Researcher: What does the surface this binder covers look like?

Modeller: It is mostly strand. Phenylalanine, leucine, valine and tryptophan side chains offer greasy patches, and between them sit acids and lysines. A short piece of helix and two loop residues complete the site. A binder here therefore meets oily and charged ground side by side.

Researcher: And the protein itself?

Modeller: It is an acylphosphatase from Candidatus Gottesmanbacteria; enzymes of this family are small and split acyl phosphates. The binder is a nanobody, which reaches the target through its three variable loops, CDR1, CDR2 and CDR3.

Researcher: These are the two sequences, each numbered straight along the chain shown rather than by an antibody scheme.

Target, acylphosphatase: MKRVRAHVFISGDVTGVGYRAWTVREATRLELKGWVRNADRNLVELVCEGAEDIVNKYIDICKNGPETSLVADIEVKWEKTGDDLAGFEIRY

Starting nanobody: QVQLQESGGGLVQAGGSLRLSCAASGGTSSIKYMAWFRQAPGKAREFAAGILVRFGSTDYEDSVKGRFTISRDNAKNTMYLQMNSLKPEDTAVYYCAAIVERTVGPYDEEGAYDYWGKGTQVTVSS

The predicted pose of the binder on its target:
């Protein structure tokens, strides 16, 4: 099973609405590794690593977001996988 | 089909500067990521710098960090590479490249890229 790393940028009404906590819960359920942070007002940045099909599913989940959020746009940059991730956590 | 045209290459003394341009045309609304690769004589073509089209996040190979600056004018669909403090080791053909769709491989590898320019020569004399 091919492992991939996605670096994802998410804009919209996604800060201060529980979006990051929600992304951690979904990533943990899917056994993905990575991190998430508020990169700017209305911009969330995350890294997600795991099996290609699960990462793609997770990205689709992030496009929808929780009911409290409004995702306006999402962009993905693929990166080399590494050994630097242990779980999925919020970074500040 | 996306077409990419580089310009701005030339001969420059060590310590000098050049600015490269890459004009994109064709189906440019689908471009996700643009990059500069370079190929020195006798070497493989390698990633130098790249930029996410929509969000503007930039990436640099370690040997050019602090000396090269990538930028993009979205209205003109043109990417730029400002190259300062040039060294003889920067001598290479510089290629503009673009990612359009569904590439899951790493963006610092040439296999991720769908479209390539013909290249522009940069020569840095000592």
């Amino acid at each position: 099973m091919k492992r991939v790393r996605a670096h994802v940028f998410i804009s919209g009404d996604v800060t201060g609405v529980g979006y990051r906590a929600w992304t951690v819960r979904e990533a943990t359920r899917l056994e993905l590794k990575g991190w998430v942070r508020n990169a700017d007002r209305n911009l969330v940045e995350l890294v997600c690593e795991g099996a290609e099909d699960i990462v793609n599913k997770y990205i689709d989940i992030c496009k929808n977001g929780p009911e409290t959020s409004l995702v306006a746009d999402i962009e993905v940059k693929w990166e080399k996988t590494g050994d630097d991730l242990a779980g999925f956590e919020i970074r500040y | 089909q996306v077409q990419l045209q580089e310009s701005g290459g030339g001969l420059v003394q060590a310590g000098g500067s050049l600015r490269l341009s890459c004009a994109a045309s064709g189906g440019t609304s689908s471009i996700k990521y643009m990059a500069w690769f370079r190929q020195a004589p006798g070497k493989a073509r390698e990633f130098a710098a790249g930029i996410l089209v929509r969000f503007g996040s930039t990436d640099y190979e370690d040997s050019v960090k602090g000396r090269f600056t990538i930028s993009r004018d979205n209205a003109k669909n043109t990417m730029y590479l400002q190259m300062n403090s040039l060294k003889p080791e920067d001598t290479a053909v510089y290629y503009c490249a673009a990612i359009v769709e569904r590439t899951v491989g790493p963006y610092d590898e040439e296999g991720a890229y769908d479209y390539w320019g013909k290249g522009t020569q940069v020569t840095v004399s000592s």

Modeller: One caution covers everything that follows: the structures are models, and each change in binding is a computed forecast that no experiment here has checked. Every substitution is made on the working design, meaning the best one so far, and compared with it.

Researcher: The first round is p.Arg102Asp, in CDR3 of the binder. What does the arginine do beforehand?

Modeller: Arg102 has no steady contact with the target. The swap reverses its charge, yet the variant ranks about level with the working design, which stays as it is. Asp102 gains a hydrogen bond to the target's Trp78, and the binder's Arg54 now forms a salt bridge with Glu75 where it used to pack against it. Those gains bring no predicted benefit, and the contacts don't say why.

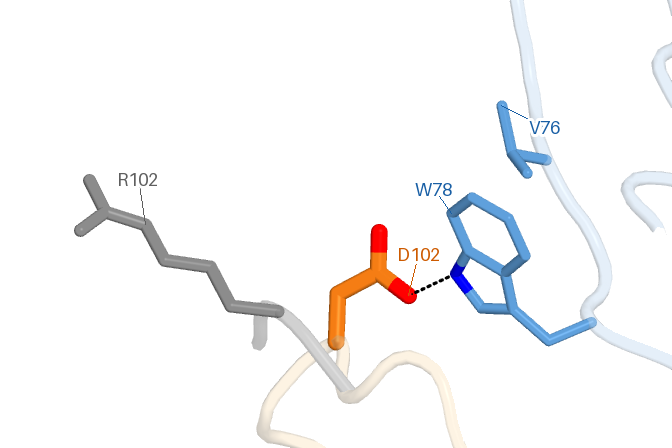
p.Arg102Asp in close-up, with the old side chain gray, the new one orange, and the target's Val76 and Trp78 blue. In every panel, a dashed line is a polar contact in that particular model; the discussion ignores those that don't recur across predictions.

Researcher: Next is p.Tyr33Asn, in CDR1. What is lost if the ring goes?

Modeller: In the working design, the ring of Tyr33 packs against the target's Lys77. With asparagine there, the design is strongly disfavored by the calculation, so Tyr33 stays. The model finds no placement worth trusting, so new contacts can't be read. A likely reason is that asparagine is too small and lacks the aromatic face that lies against the lysine.

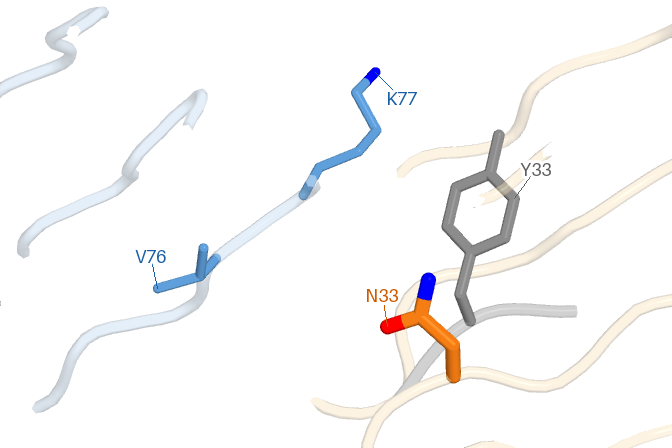
p.Tyr33Asn in close-up, with the target's Val76 and Lys77.

Researcher: The third round moves to the far end of CDR3 with p.Glu109Ile. What is the glutamate's role?

Modeller: Glu109 packs on the target's Lys80 and forms a salt bridge with it. The isoleucine variant ranks worse and is not carried forward. Its pose is too uncertain to interpret. Isoleucine has no charge to offer a lysine, which may account for the drop.

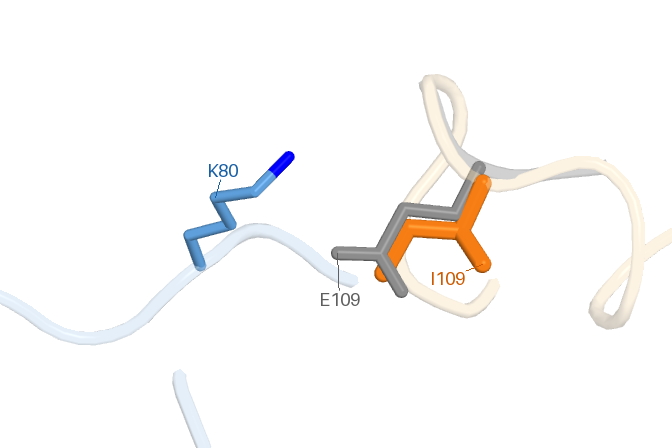
p.Glu109Ile laid onto the earlier design's pose, with the target's Lys80.

Researcher: The same position then takes an aromatic, p.Glu109Tyr. Does a ring serve beside that lysine?

Modeller: The starting contacts are the same, packing and a salt bridge with the target's Lys80. Predicted affinity is much lower, a larger fall than with isoleucine, and the glutamate remains. Again no reliable pose emerges. Tyrosine also lacks the negative charge, so the same inference fits, though it leaves the difference between the two variants unexplained.

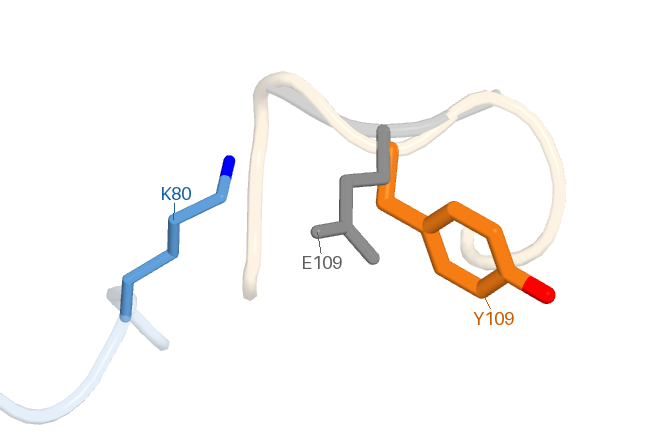
p.Glu109Tyr laid onto the earlier design's pose, with the target's Lys80.

Researcher: Now p.Tyr107His, also in CDR3. That residue looks busy.

Modeller: It is. The side chain of Tyr107 hydrogen-bonds to the backbone of the target's Val76 and packs on Lys77 and Trp78, while its own backbone pairs with that of Trp78. Histidine underperforms in silico, and the working design keeps its tyrosine. The interface can't be placed with confidence, so which contacts survive is unknown. Histidine's smaller ring, without the phenol hydroxyl, is probably a poorer substitute.

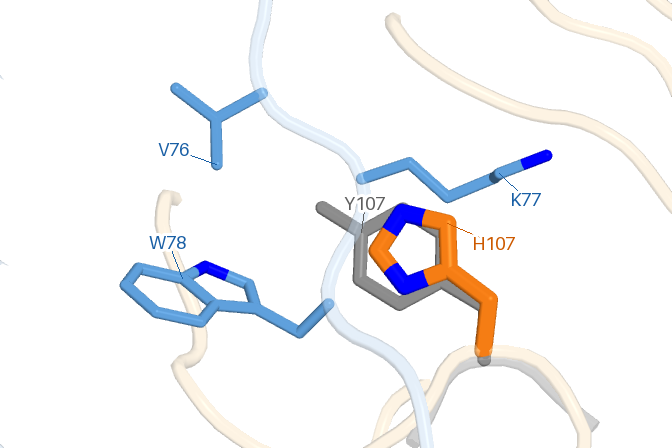
p.Tyr107His in close-up, with the target's Val76, Lys77 and Trp78.

Researcher: The sixth round trims a large side chain in CDR2, p.Phe55Ala. What does the phenylalanine cover?

Modeller: A good deal: it packs on the target's Phe9, Ser11, Leu43, Asp73 and Glu75, and its backbone hydrogen-bonds to Glu75. Even so, the alanine variant comes out about even with the working design, which is left unchanged. Ala55 still packs on Phe9 and keeps the backbone hydrogen bond. The lost packing would suggest a penalty, so the contacts don't explain this result.

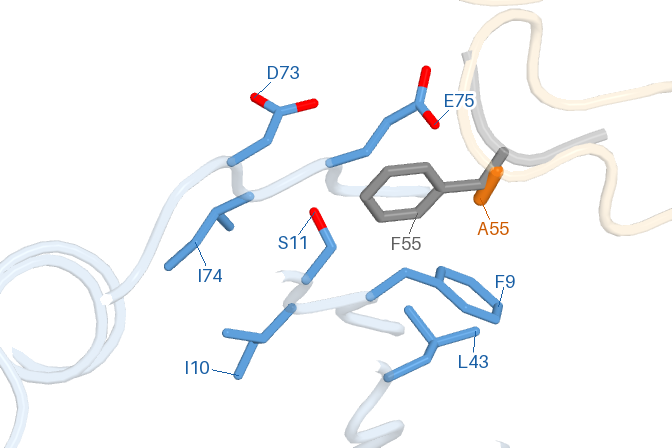
p.Phe55Ala in close-up, with the target's Phe9, Ile10, Ser11, Leu43, Asp73, Ile74 and Glu75.

Researcher: And one step smaller at the same place, p.Phe55Gly?

Modeller: The phenylalanine being replaced has the same broad packing and the same backbone hydrogen bond to the target's Glu75. This time the variant is predicted to bind far worse, and Phe55 stays. The model gives no dependable arrangement for it. Since alanine is tolerated, loss of the ring alone can't be the reason; glycine's extra flexibility, which could loosen the loop, is a plausible one.

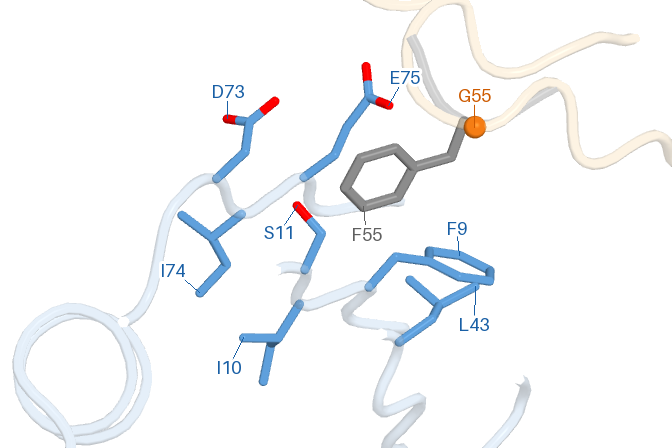
p.Phe55Gly laid onto the earlier design's pose, with the target's Phe9, Ile10, Ser11, Leu43, Asp73, Ile74 and Glu75.

Researcher: Further along CDR2 comes p.Ser57Tyr. How much does the serine contribute?

Modeller: Only some packing on the target's Phe9. With tyrosine, the design is predicted to bind better, so p.Ser57Tyr joins the working design. Tyr57 packs on His7, Phe9 and Lys77 of the target. The likely gain is size and aromaticity: a broad ring can cover neighbors that a serine can't reach.

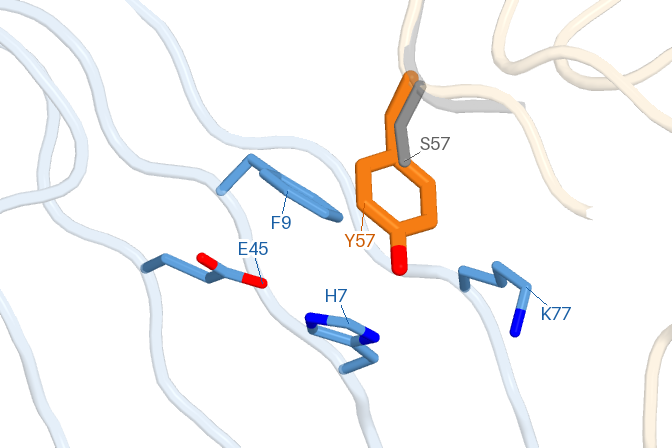
p.Ser57Tyr in close-up, with the target's His7, Phe9, Glu45 and Lys77.

Researcher: With Tyr57 in place, the ninth round is p.Gly105Leu, in CDR3. Does the glycine touch anything?

Modeller: It makes only slight contact with the target's Trp78. The leucine variant outperforms the working design in silico and replaces it, so both substitutions now go forward. Leu105 itself makes only light contact, with Lys2 and Trp78. Elsewhere, the binder's Tyr57 trades packing on His7 for Leu43, and Tyr107 trades packing on Trp78 for Glu79. Leucine may help by adding some greasy surface where glycine has no side chain, but such light contacts make that a tentative reading.

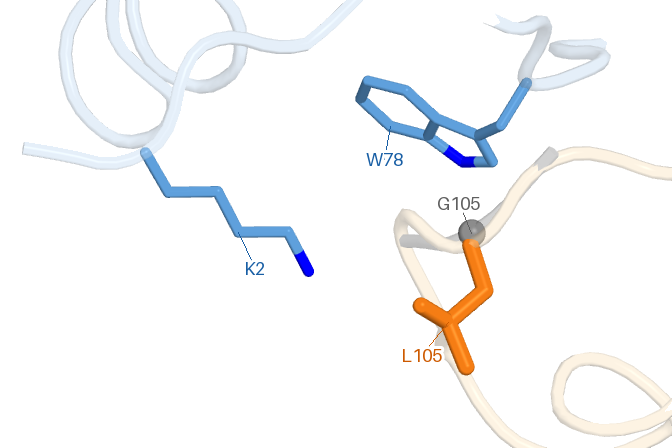
p.Gly105Leu in close-up, with the target's Lys2 and Trp78.

Researcher: Two places earlier in the loop is p.Thr103Ile. What holds the threonine there?

Modeller: Its backbone hydrogen-bonds to the target's Trp78. The isoleucine variant ranks far worse, and the working design doesn't change. Ile103 only grazes Glu75, Val76, Lys77 and Trp78, and that hydrogen bond is gone. The binder also loses the backbone hydrogen bond from Phe55 to Glu75 and the salt bridge from Glu109 to Lys80, while Tyr57 shifts from Leu43 back to His7. Perhaps a bulkier, wholly greasy side chain doesn't suit this spot and disturbs its surroundings.

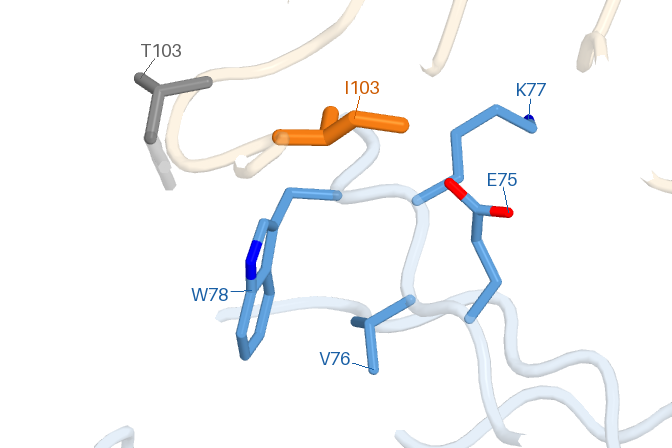
p.Thr103Ile in the new pose with the old binder laid onto it, and the target's Glu75, Val76, Lys77 and Trp78.

Researcher: Back to CDR1 for p.Tyr33Arg. Is a long, charged side chain any use there?

Modeller: Tyr33 still packs on the target's Lys77 in the working design. Arginine is heavily disfavored by the calculation, so the tyrosine is kept. No clear pose comes with it. Like asparagine, arginine lacks the aromatic ring, and here it also sets a positive charge near a positive lysine, which probably doesn't help.

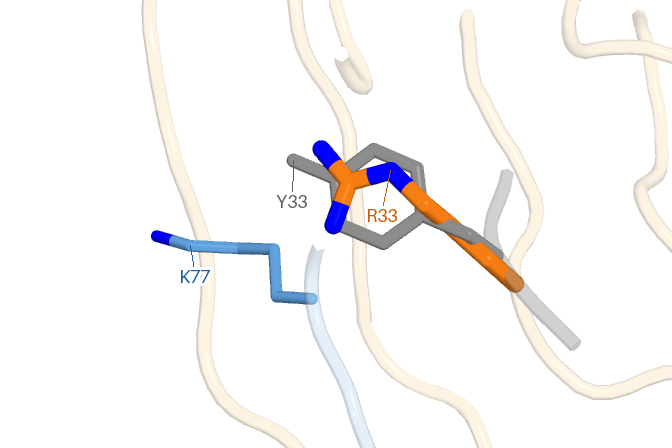
p.Tyr33Arg in close-up, with the target's Lys77.

Researcher: Position 105 comes up again, now as p.Leu105Phe. What is the leucine doing at this point?

Modeller: It lightly touches the target's Lys2 and Trp78. With phenylalanine, predicted affinity is far lower, and Leu105 remains. The model can't position this variant convincingly. The ring may simply be too large for a place where leucine is accepted, though without a sound pose that is a guess from size alone.

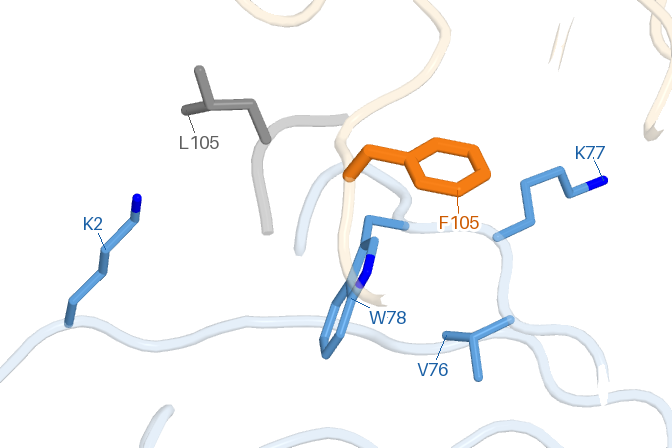
p.Leu105Phe laid onto the earlier design's pose, with the target's Lys2, Val76, Lys77 and Trp78.

Researcher: Then p.Thr103Met, a longer and more flexible side chain than isoleucine.

Modeller: The threonine's contact is still its backbone hydrogen bond to the target's Trp78. Methionine ranks far below the working design, which holds. Its contacts can't be read with any confidence. Methionine shares isoleucine's greater bulk and lack of a hydroxyl, so the same inference covers both: this position seems to prefer something small and polar.

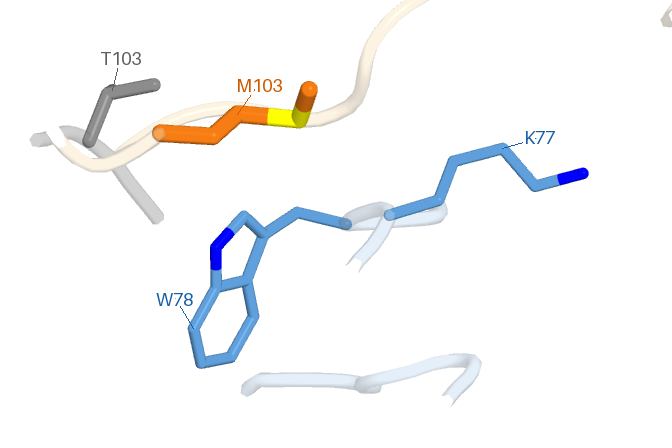
p.Thr103Met laid onto the earlier design's pose, with the target's Lys77 and Trp78.

Researcher: The neighboring residue changes in p.Val104Thr, a greasy side chain for a polar one of similar size. What does the valine pack against?

Modeller: Against the target's Val4, Glu52 and Trp78. The threonine variant is favored by the calculation and becomes the working design, which now carries p.Ser57Tyr+p.Gly105Leu+p.Val104Thr. Thr104 hydrogen-bonds to Lys2 and Glu52 and still packs on Glu52 and Trp78, though no longer on Val4. Tyr107 recovers its packing on Trp78 and its hydrogen bond to the backbone of Val76, giving up Glu79, and Tyr57 moves from Leu43 to His7. The salt bridge between the binder's Glu109 and Lys80 disappears. Threonine probably helps because its hydroxyl suits polar and charged neighbors.

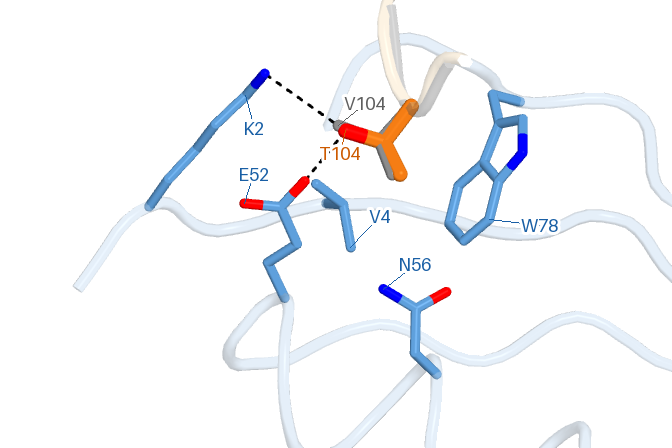
p.Val104Thr in close-up, with the target's Lys2, Val4, Glu52, Asn56 and Trp78.

Researcher: The fifteenth round is p.Asp108Thr, near the end of CDR3. Is that aspartate engaged?

Modeller: Not any more. In the starting design it forms a salt bridge with the target's Lys80, but in the working design it has no steady contact. The substitution makes essentially no difference to the ranking, and Asp108 stays. Thr108 just reaches Lys80. With so little contact before or after, a flat result is unsurprising.

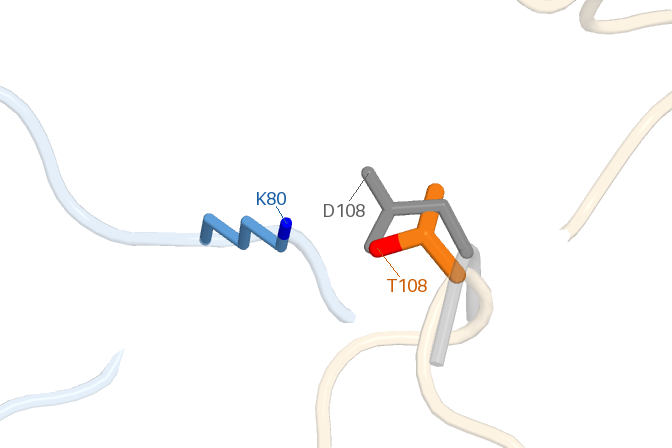
p.Asp108Thr in close-up, with the target's Lys80.

Researcher: In CDR2, p.Leu52Asn puts a polar side chain in place of a greasy one. Where does the leucine sit?

Modeller: On the target's Phe9, Glu75 and Lys77. Asparagine is predicted to bind much worse, so the leucine stays. Asn52 keeps only a faint contact with Glu75. The backbone hydrogen bonds from the binder's Arg54 and Phe55 to Glu75 are lost as well, as is Tyr57's packing on His7. Asparagine's polarity is likely a poor match for Phe9.

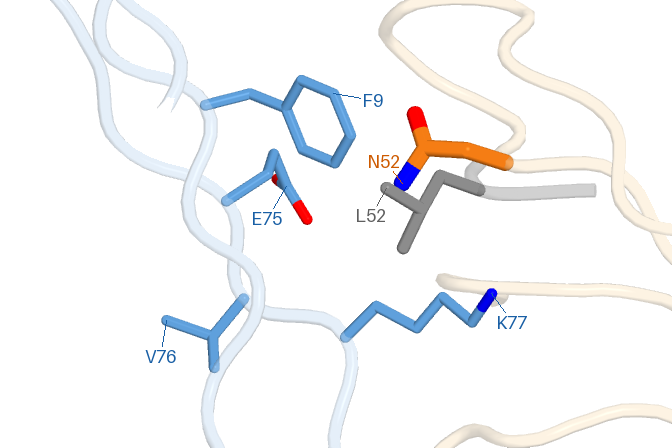
p.Leu52Asn in close-up, with the target's Phe9, Glu75, Val76 and Lys77.

Researcher: So would a larger greasy residue do, as in p.Leu52Trp?

Modeller: Leu52 has the same three partners on the target: Phe9, Glu75 and Lys77. Tryptophan nevertheless ranks far worse, and the working design is unchanged. Trp52 packs on all three and on Val76 too, so its own contacts don't explain the fall. Around it, Phe55 loses Ser11 and Asp73, Arg54 swaps a backbone hydrogen bond to Glu75 for a salt bridge with it, and Tyr107 gains packing on Glu79. Its bulk may push the neighboring residues out of better positions.

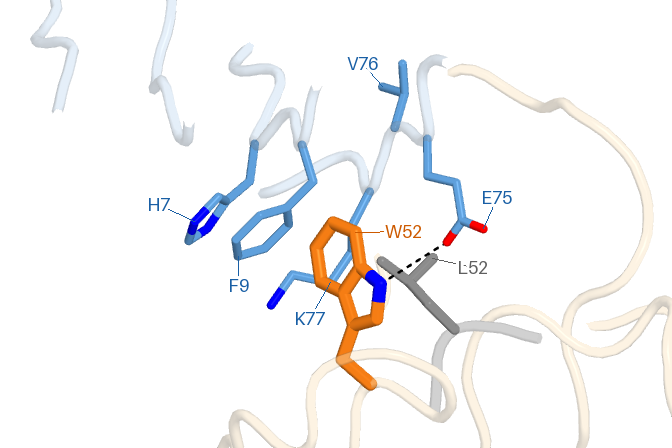
p.Leu52Trp in close-up, with the target's His7, Phe9, Glu75, Val76 and Lys77.

Researcher: And p.Tyr107Ser, which removes the CDR3 ring altogether?

Modeller: The tyrosine packs on the target's Lys77 and Trp78, hydrogen-bonds through its side chain to the backbone of Val76, and pairs backbone to backbone with Trp78. Serine ranks worse, so Tyr107 is retained. Ser107 keeps the backbone pairing and adds a side-chain hydrogen bond to the backbone of Trp78, but the packing is gone, and Phe55 no longer packs on Leu43. The missing aromatic bulk is the likely cause, in keeping with the histidine result.

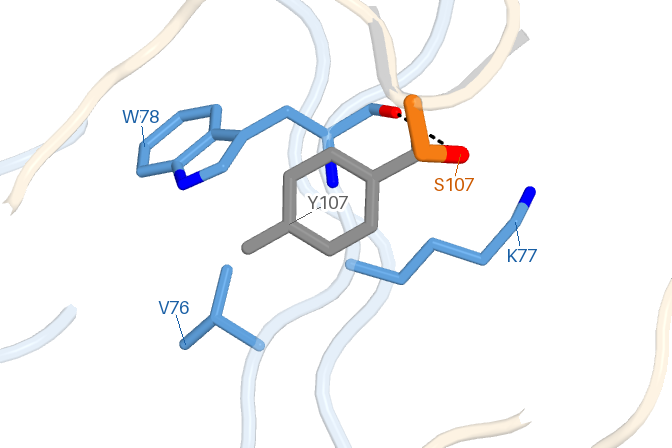
p.Tyr107Ser in close-up, with the target's Val76, Lys77 and Trp78.

Researcher: Which design stands as the overall best?

Modeller: The one carrying p.Ser57Tyr+p.Gly105Leu+p.Val104Thr. It ranks far better than the starting design, and its modelled interface is a confident one.

Final nanobody: QVQLQESGGGLVQAGGSLRLSCAASGGTSSIKYMAWFRQAPGKAREFAAGILVRFGYTDYEDSVKGRFTISRDNAKNTMYLQMNSLKPEDTAVYYCAAIVERTTLPYDEEGAYDYWGKGTQVTVSS

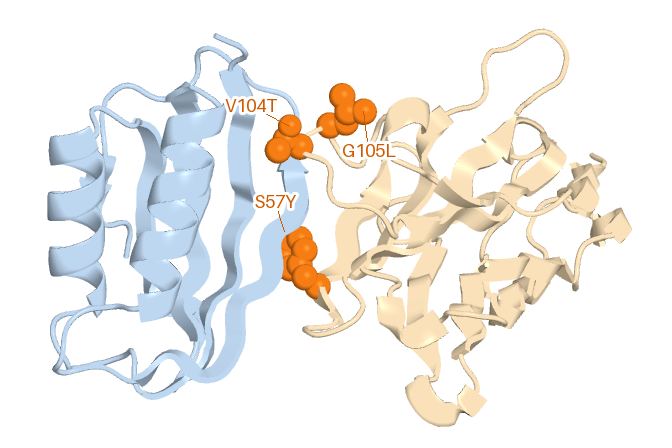
The whole final complex, with the target pale blue, the binder pale orange, and the side chains that differ from the start as orange spheres.

Researcher: What, then, does this target want from a binder?

Modeller: The predictions favor aromatic side chains over the strand surface. Tyr33 on Lys77 and Tyr107 on Lys77 and Trp78 each lose out to both replacements tried, and a tyrosine at 57 gains by covering His7 and Phe9. Position 52 calls for a medium-sized greasy residue: leucine fits, while polar asparagine and bulky tryptophan both fall far behind.

Researcher: And CDR3?

Modeller: It favors careful sizing. Threonine is preferred at 103 over isoleucine and methionine, and at 104 over valine, where it can hydrogen-bond to the target's Lys2 and Glu52. At 105, leucine beats both glycine and phenylalanine.

Researcher: Where is the advice weaker?

Modeller: At 55, alanine matches phenylalanine and only glycine is clearly poor, so avoiding glycine is safer advice than insisting on a ring. At 109, the starting design favors glutamate over isoleucine and tyrosine, but its salt bridge with Lys80 is absent from the final model, so that contact isn't essential. Positions 102 and 108 look tolerant of the one change tried at each. The binder's Arg54 and Asp59 form salt bridges with the target's Asp73 and Lys77, which makes charge matching there sensible, but no substitution tests either.